User: A tryptophan next to a cysteine marks this site on the TlpA family protein disulfide reductase from Saccharicrinis aurantiacus.

The target sequence is MKHLILIIFLSLFLVNSYSQQTNVKSVNINQLKARFENSNDTIFFVNFWATWCKPCVEEMPLIENIQSSFKGIPVKVLLVSLDFKSQLESRLIPFIKENYVQSEVLILDEGNPNEWIPKVDKSWSGAIPACWIYHNKQEVFHEGQVNPKIIDDLLSKSISKQ

The starting minibinder, 69 residues long, is SKEERKKALKKIKKAYKNGKPLAPMQVVNKPKTEDEKEFKKALEDLADNYDDPKKAKKAFDAMEEILDR

Folding the sequences together gives this model.
Amino acid sequence: MKHLILIIFLSLFLVNSYSQQTNVKSVNINQLKARFENSNDTIFFVNFWATWCKPCVEEMPLIENIQSSFKGIPVKVLLVSLDFKSQLESRLIPFIKENYVQSEVLILDEGNPNEWIPKVDKSWSGAIPACWIYHNKQEVFHEGQVNPKIIDDLLSKSISKQ
Amino acid sequence: SKEERKKALKKIKKAYKNGKPLAPMQVVNKPKTEDEKEFKKALEDLADNYDDPKKAKKAFDAMEEILDR
Repeated sequence: MKHLILIIFLSLFLVNSYSQQTNVKSVNINQLKARFENSNDTIFFVNFWATWCKPCVEEMPLIENIQSSFKGIPVKVLLVSLDFKSQLESRLIPFIKENYVQSEVLILDEGNPNEWIPKVDKSWSGAIPACWIYHNKQEVFHEGQVNPKIIDDLLSKSISKQ
Repeated sequence: SKEERKKALKKIKKAYKNGKPLAPMQVVNKPKTEDEKEFKKALEDLADNYDDPKKAKKAFDAMEEILDR
């Protein structure tokens, strides 16, 4: 009787752990902005990517290695996938597992790109990879791949008052 | 609309040729017509086969055929 109860509790714990690691939340741009626009202390590093985007995948180790703080300010990385939601189970979730993606992954659920791309940045051509950095009402946008110097410059710019 | 899909296809083909992927692959994310459903399926096939030029060409050809109806 005791050992059966313990096995049941262990099974429930394991199921919850697996569910949390594979749960990719769906967001539109407004919901994405709501995640960070009221944050006062955290730098949000929002990376737009897709599993089929080779330059996005190539830079992913650099994005994943962004330190959890920058000059004493917490940094949160959000990986916003532009994979089709219909391909969540066939492409995105397997990619996360096989590549040991540790940063939080969201999947974008939007309609017409002509309507949502300008909500991120009016100068954005829609090319990926791209990143959107937010800190304390300051926004920085970058279209293209990154390297360590570009990442440092973007983070520095996000905490600059000018 | 059909015109938006035509413009997006041109951009996606150019981006594919130049190795500069574009977010507008989601041009038909919530299809309402049969042509839109078929066009989205071709975009999904392109995503699945992005690194295979022969299969990518089949996806592009399918999208062009749908737009020519």

How do they fit together?

Advisor: Every structure and binding effect here is inferred by computation, not observed. A binder loop running from Pro21 to Lys30 lies against the target's Trp52, forms backbone hydrogen bonds with its Ile128 and Gly126, and reaches its Asp109. The binder's second helix covers the target's Phe84, with binder Glu44 and Asp48 making polar contacts nearby.

User: What does Ala23Val + Lys30Glu do to the binder?

Advisor: It is expected to reduce affinity sharply. Ala23 rests on the target's Trp116 and pairs its backbone with target Gly126, whereas valine only grazes Gly126. Glu30 gives up the salt bridge to target Asp109. A branched side chain may displace the loop, and an acid is a poor partner for aspartate, but this mutant cannot separate those effects. The starting design stays.

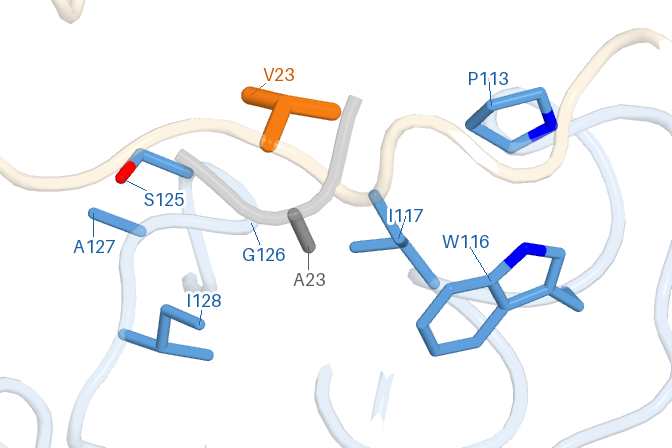
Ala23Val near target Trp116 and Gly126, with the old side chain gray, the new one orange and target residues blue. Throughout, dashed lines are the polar contacts of just the one model drawn; some don't hold up in repeat predictions, and the text doesn't count them.

User: What about Pro24Gly + Lys58Glu?

Advisor: That pair gives a predicted gain and becomes the best design so far. Pro24 sits against the target's Ile117 and Gly126, which glycine only brushes. Elsewhere, binder Asn29 gains a hydrogen bond to target Asp109, and binder Ala47 meets target Phe84. Position 58, in the third helix, has no lasting target contact either way. Removing proline's rigid ring may let the loop settle, though neither swap is tested alone.

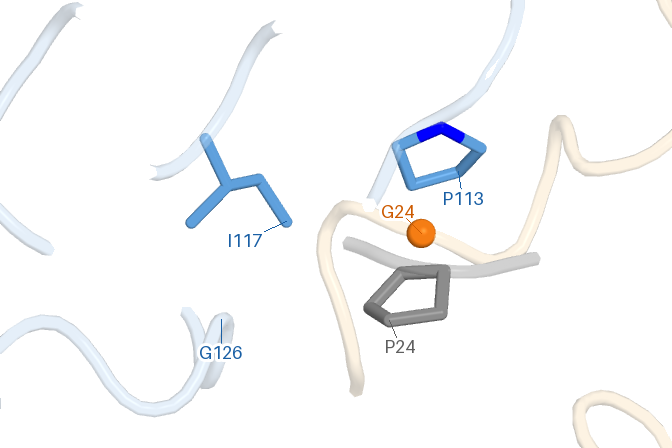
Pro24Gly beside target Pro113, Ile117 and Gly126.

User: And Pro21Ala on top of that?

Advisor: It is expected to enhance affinity, and it is carried forward. Alanine keeps the contacts with target Trp52 and Cys53 and the backbone bond to target Ile128. It leaves the target's Pro55 and nestles against Ile128 instead, so the smaller residue may seat this end of the loop better.

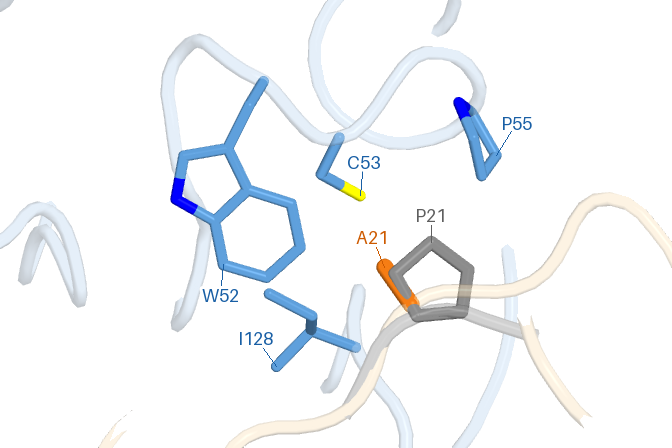
Pro21Ala among target Trp52, Cys53, Pro55 and Ile128.

User: How does Leu22Ile + Asp48Ser fare?

Advisor: Predicted affinity is essentially unchanged, so neither swap is kept. In the loop, Ile22 retains the contact with target Ala127 and adds Gly126. On the helix, Ser48 still hydrogen-bonds to target Gln87 but, being neutral, loses the salt bridge to target Arg91. The effects could both be small, or they could cancel.

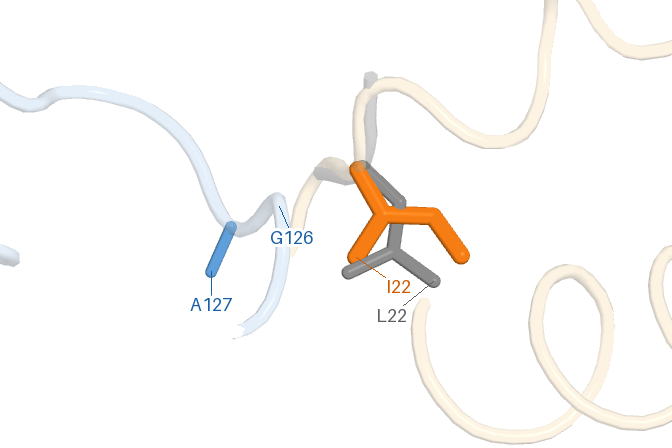
Leu22Ile next to target Gly126 and Ala127.

User: What happens with Glu44Trp + Asp48Gln?

Advisor: The result is a large predicted loss. Glu44 normally lies against the target's Phe84 and Gln87 and hydrogen-bonds to its Ser86, while Asp48 pairs with target Arg91. The mutant cannot be placed reliably on the target, so its contacts are unknown. Added bulk and lost negative charge are both plausible causes.

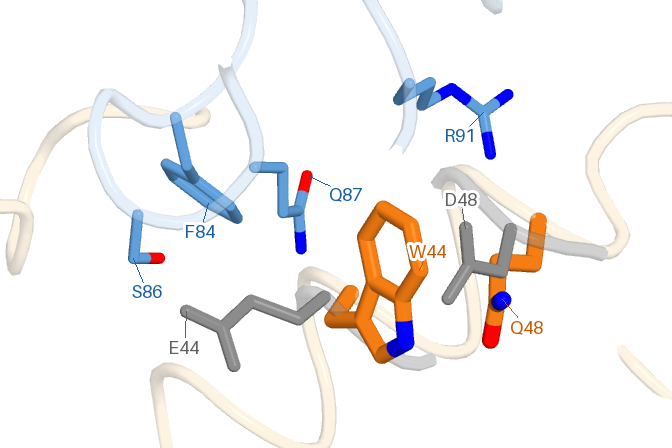
Glu44Trp + Asp48Gln with target Phe84, Ser86, Gln87 and Arg91.

User: And Val27Trp, in the loop?

Advisor: Affinity is expected to fall steeply. Valine skims the target's Pro113, and tryptophan makes fuller contact with it. Meanwhile, binder Glu44 loses its backbone hydrogen bond with target Gln87, and binder Ala47 leaves target Phe84. The large ring may shift the binder, adding loop contacts at the helix's expense.

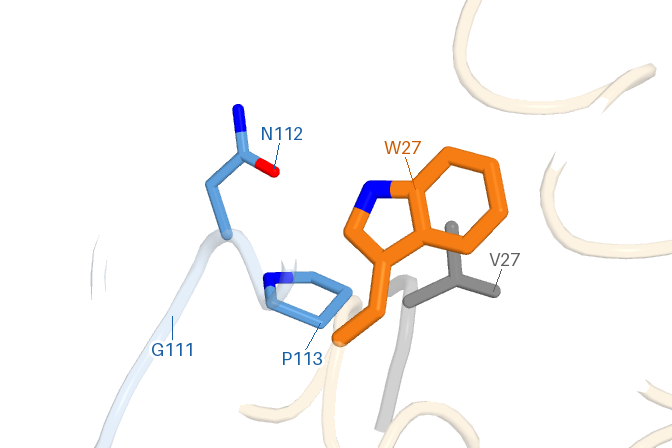
Val27Trp beside target Gly111, Asn112 and Pro113.

User: What does Glu44Pro do?

Advisor: It brings a large predicted loss. No trustworthy binding arrangement emerges to show what becomes of the contacts with target Phe84, Ser86 and Gln87. Proline lacks glutamate's hydrogen-bonding side chain and tends to distort helices, and either could matter here.

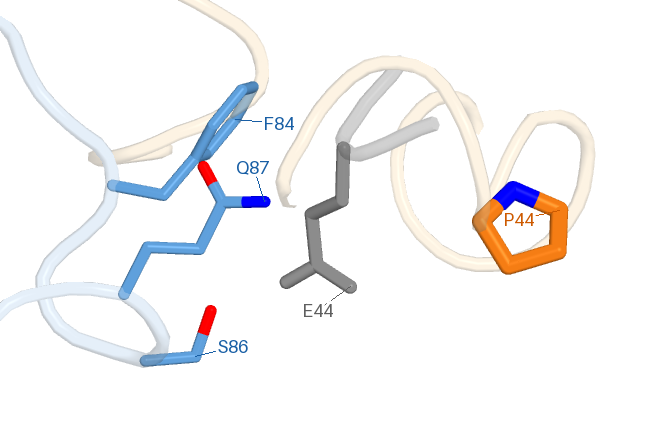
Glu44Pro laid onto the earlier design's pose, near target Phe84, Ser86 and Gln87.

User: How about Glu44Gln + Ala47Leu?

Advisor: This mutant is expected to reduce affinity greatly, and its position on the target is uncertain. In the best design so far, Ala47 tucks its methyl group against target Trp52 and Phe84, a helical turn from binder Glu44. Leucine may not fit beside those rings, but neutralizing position 44 could also contribute.

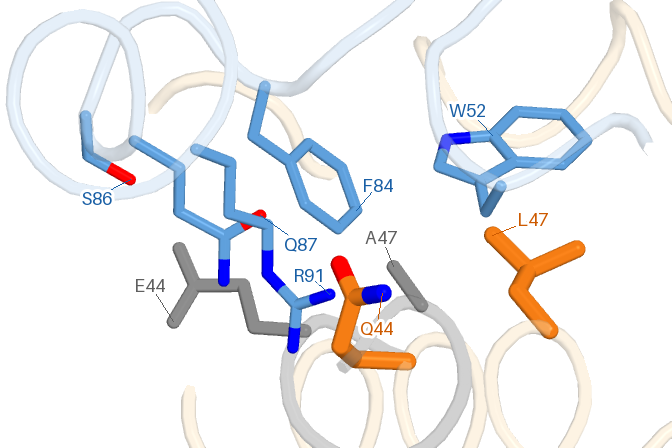
Glu44Gln + Ala47Leu with target Trp52, Phe84, Ser86 and Gln87.

User: What comes of Lys30Arg?

Advisor: Predicted affinity stays level, and lysine remains. Arginine preserves the salt bridge with target Asp109, adds a hydrogen bond to that residue's backbone and leans on target Glu110. The additions bring no evident benefit, which suggests that the shared positive charge is what counts.

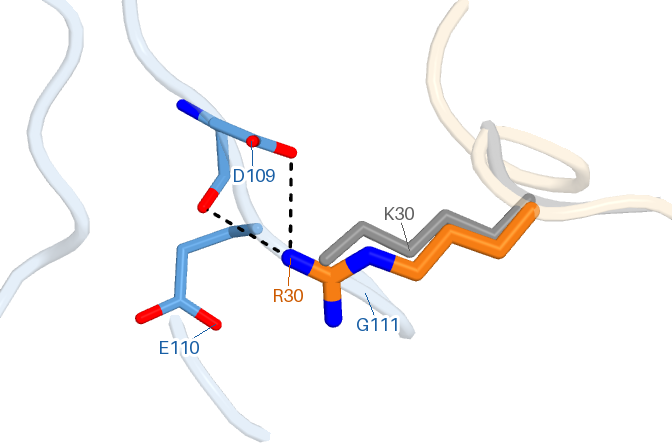
Lys30Arg near target Asp109, Glu110 and Gly111.

User: And Gln26Ser?

Advisor: A large loss is predicted. Glutamine reaches from the loop to hydrogen-bond with the backbone of target Leu82. Serine bonds instead to the target's Trp116 and Gly111 backbone. It is probably too short to reach Leu82, and its new partners apparently do not compensate.

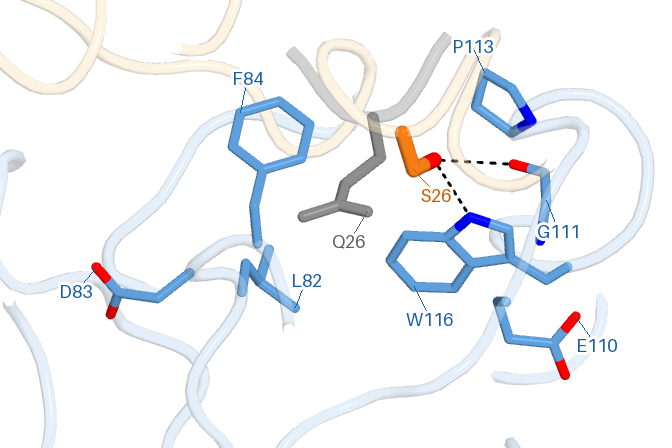
Gln26Ser among target Leu82, Gly111 and Trp116.

User: What does Lys30Asn change?

Advisor: It is expected to reduce affinity. Asparagine is shorter and uncharged, and the salt bridge to target Asp109 disappears with no stable contact replacing it. Together with the arginine result, this points to a preference for a long, positive side chain.

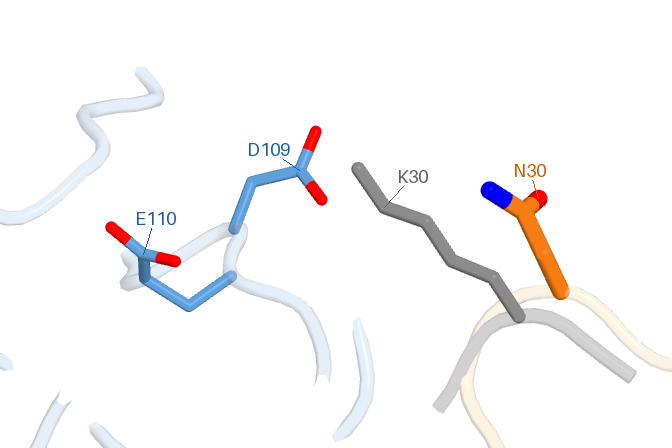
Lys30Asn beside target Asp109 and Glu110.

User: How does Ala23Leu + Met25Ile turn out?

Advisor: The predicted loss is large. Leu23 touches more of the target, adding Leu82, Ile117 and Trp124, but loses the backbone bond to target Gly126. Ile25 stays on target Trp52 and reaches Phe84, which binder Ala47 leaves. The Val23 mutant lacks the same backbone bond, hinting that larger residues pry the chains apart, although both mutants carry a second swap.

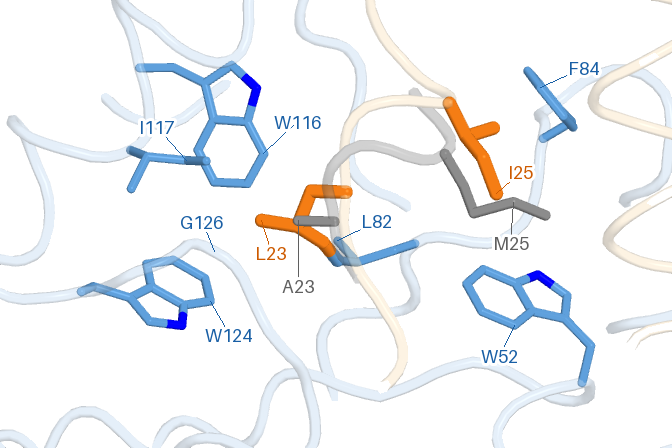
Ala23Leu + Met25Ile with target Trp52, Phe84, Trp116 and Gly126.

User: What about Gly24Gln?

Advisor: This swap is expected to enhance affinity, and it joins Pro21Ala and Lys58Glu in the best design so far. Glycine makes only glancing contact with target Pro113, while glutamine hydrogen-bonds to the backbone of target Ser125. That plausibly gives the loop another anchor beside its existing pairing with target Gly126.

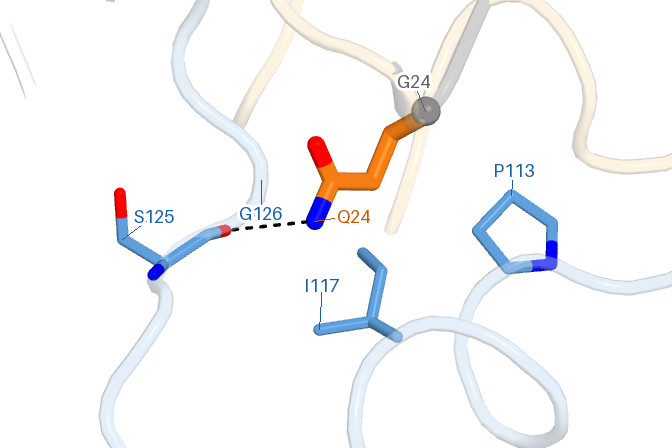
Gly24Gln near target Pro113, Ile117, Ser125 and Gly126.

User: And Ala21Leu + Ala47Phe?

Advisor: Predicted affinity drops heavily. Both alanines lie against the target's Trp52, one from the loop and one from the helix. Enlarging them together may crowd that ring, but there is no dependable model of the bound mutant to confirm it.

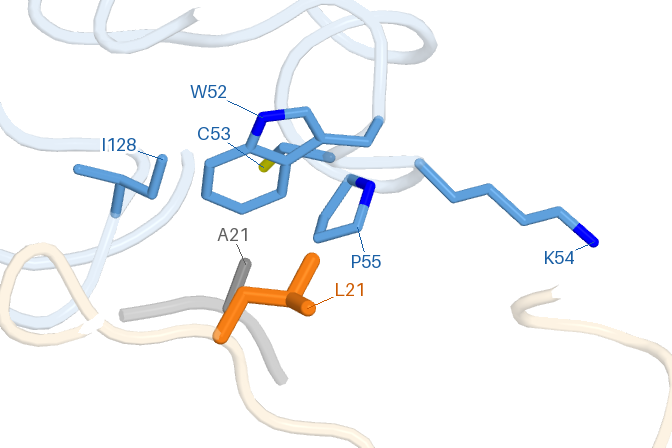
Ala21Leu among target Trp52, Cys53, Pro55 and Ile128.

User: What if the pair is Ala21Leu + Leu22Glu?

Advisor: That also gives a large predicted loss. Leu21 keeps the backbone bond to target Ile128 but no longer fits snugly against that residue. Glu22 trades leucine's contact with target Ala127 for faint ones, and binder Gln24 turns from target Ser125 toward Pro113 and Asn114. Bulk at position 21 or a charge beside a nonpolar surface could be unsettling the loop.

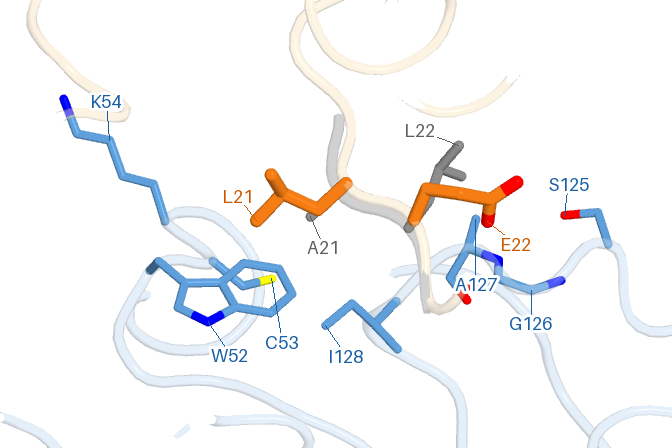
Ala21Leu + Leu22Glu with target Trp52, Ser125, Ala127 and Ile128.

User: How does Gln24Pro compare?

Advisor: Restoring the starting proline is expected to reduce affinity markedly. The hydrogen bond to target Ser125 vanishes, and the ring hardly meets target Pro113 and Gly126. This single swap supports the idea that proline suits the position poorly, perhaps through both its stiffness and its lack of a polar side chain.

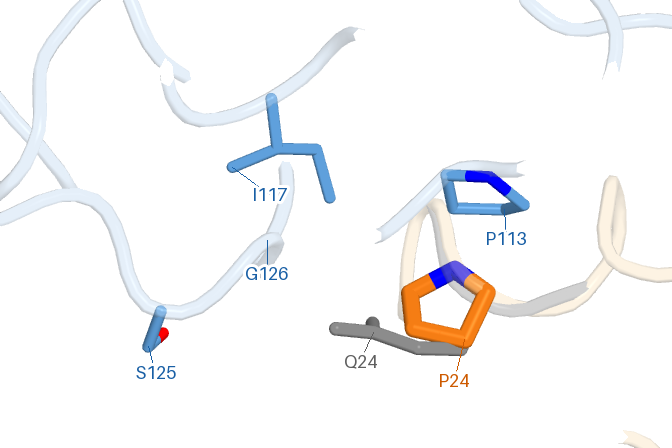
Gln24Pro beside target Pro113, Ser125 and Gly126.

User: What does Gln26Ile do?

Advisor: It produces a predicted loss. Isoleucine makes nonpolar contacts with the target's Leu82, Phe84 and Trp116, but cannot supply glutamine's hydrogen bond to the Leu82 backbone. Binder Ala47 also slips off Phe84. Since serine forfeits the same bond, glutamine's reach and polar tip seem to matter together.

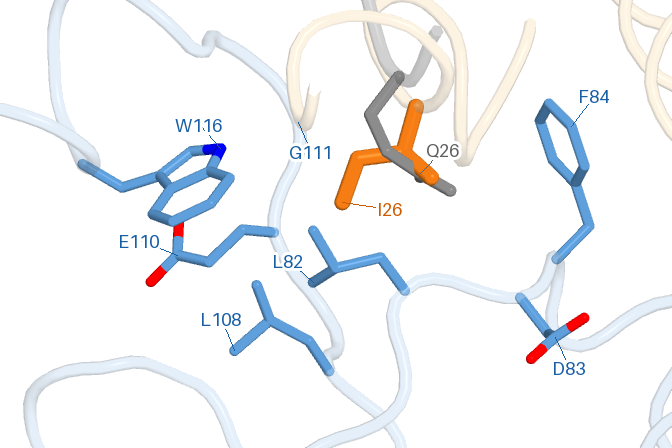
Gln26Ile among target Leu82, Phe84 and Trp116.

User: And Lys30Ala + Glu44Gln?

Advisor: The pair is expected to reduce affinity substantially. Ala30 loses the salt bridge to target Asp109, although binder Asn29 picks up a hydrogen bond there. Gln44 keeps glutamate's contacts with target Phe84, Ser86 and Gln87. The missing bridge is the visible suspect, consistent with Lys30Asn, but the charge at position 44 may matter too.

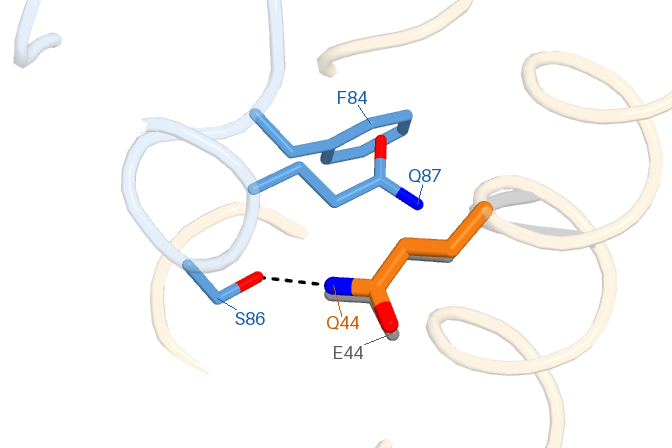
Glu44Gln near target Phe84, Ser86 and Gln87.

User: Which design comes out best, and what does this target want from a binder?

Advisor: The best carries Pro21Ala + Pro24Gln + Lys58Glu, with a large predicted gain over the start and a confidently modelled interface.

Its sequence is SKEERKKALKKIKKAYKNGKALAQMQVVNKPKTEDEKEFKKALEDLADNYDDPKKAKEAFDAMEEILDR

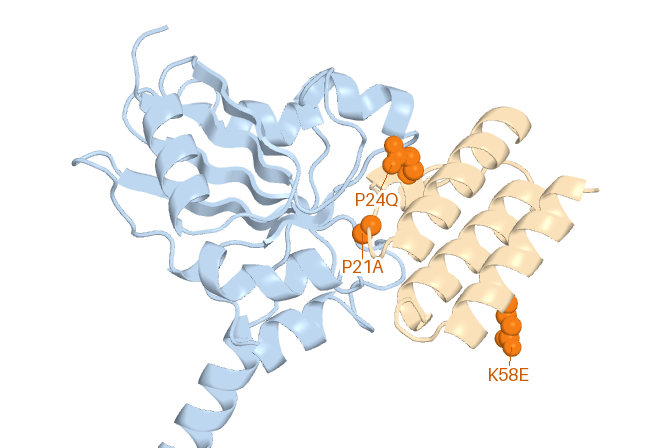
The whole final complex, with the target pale blue, the binder pale orange and side chains that differ from the start as orange spheres.

The predictions favor a binder loop lying close enough to pair its backbone with the target's Ile128 and Gly126. That appears to mean small alanines at positions 21 and 23, with a nonpolar leucine or isoleucine between them. Glutamines at 24 and 26 reach the target backbone at Ser125 and Leu82, and lysine or arginine at 30 meets target Asp109.

On the second helix, they favor keeping Glu44 beside target Ser86 and Gln87, and a small Ala47 against target Trp52 and Phe84. Binder Met25, Lys40, Leu43 and Tyr50 also cover those rings, though their individual roles are untested.

They disfavor proline at 24 or 44, tryptophan at 27, serine or isoleucine at 26, and losing the positive charge at 30. Extra bulk at 21, 23 or 47 also looks unfavorable, on the evidence of paired swaps only. At this site, added contact does not reliably raise predicted affinity, especially when it costs a backbone hydrogen bond.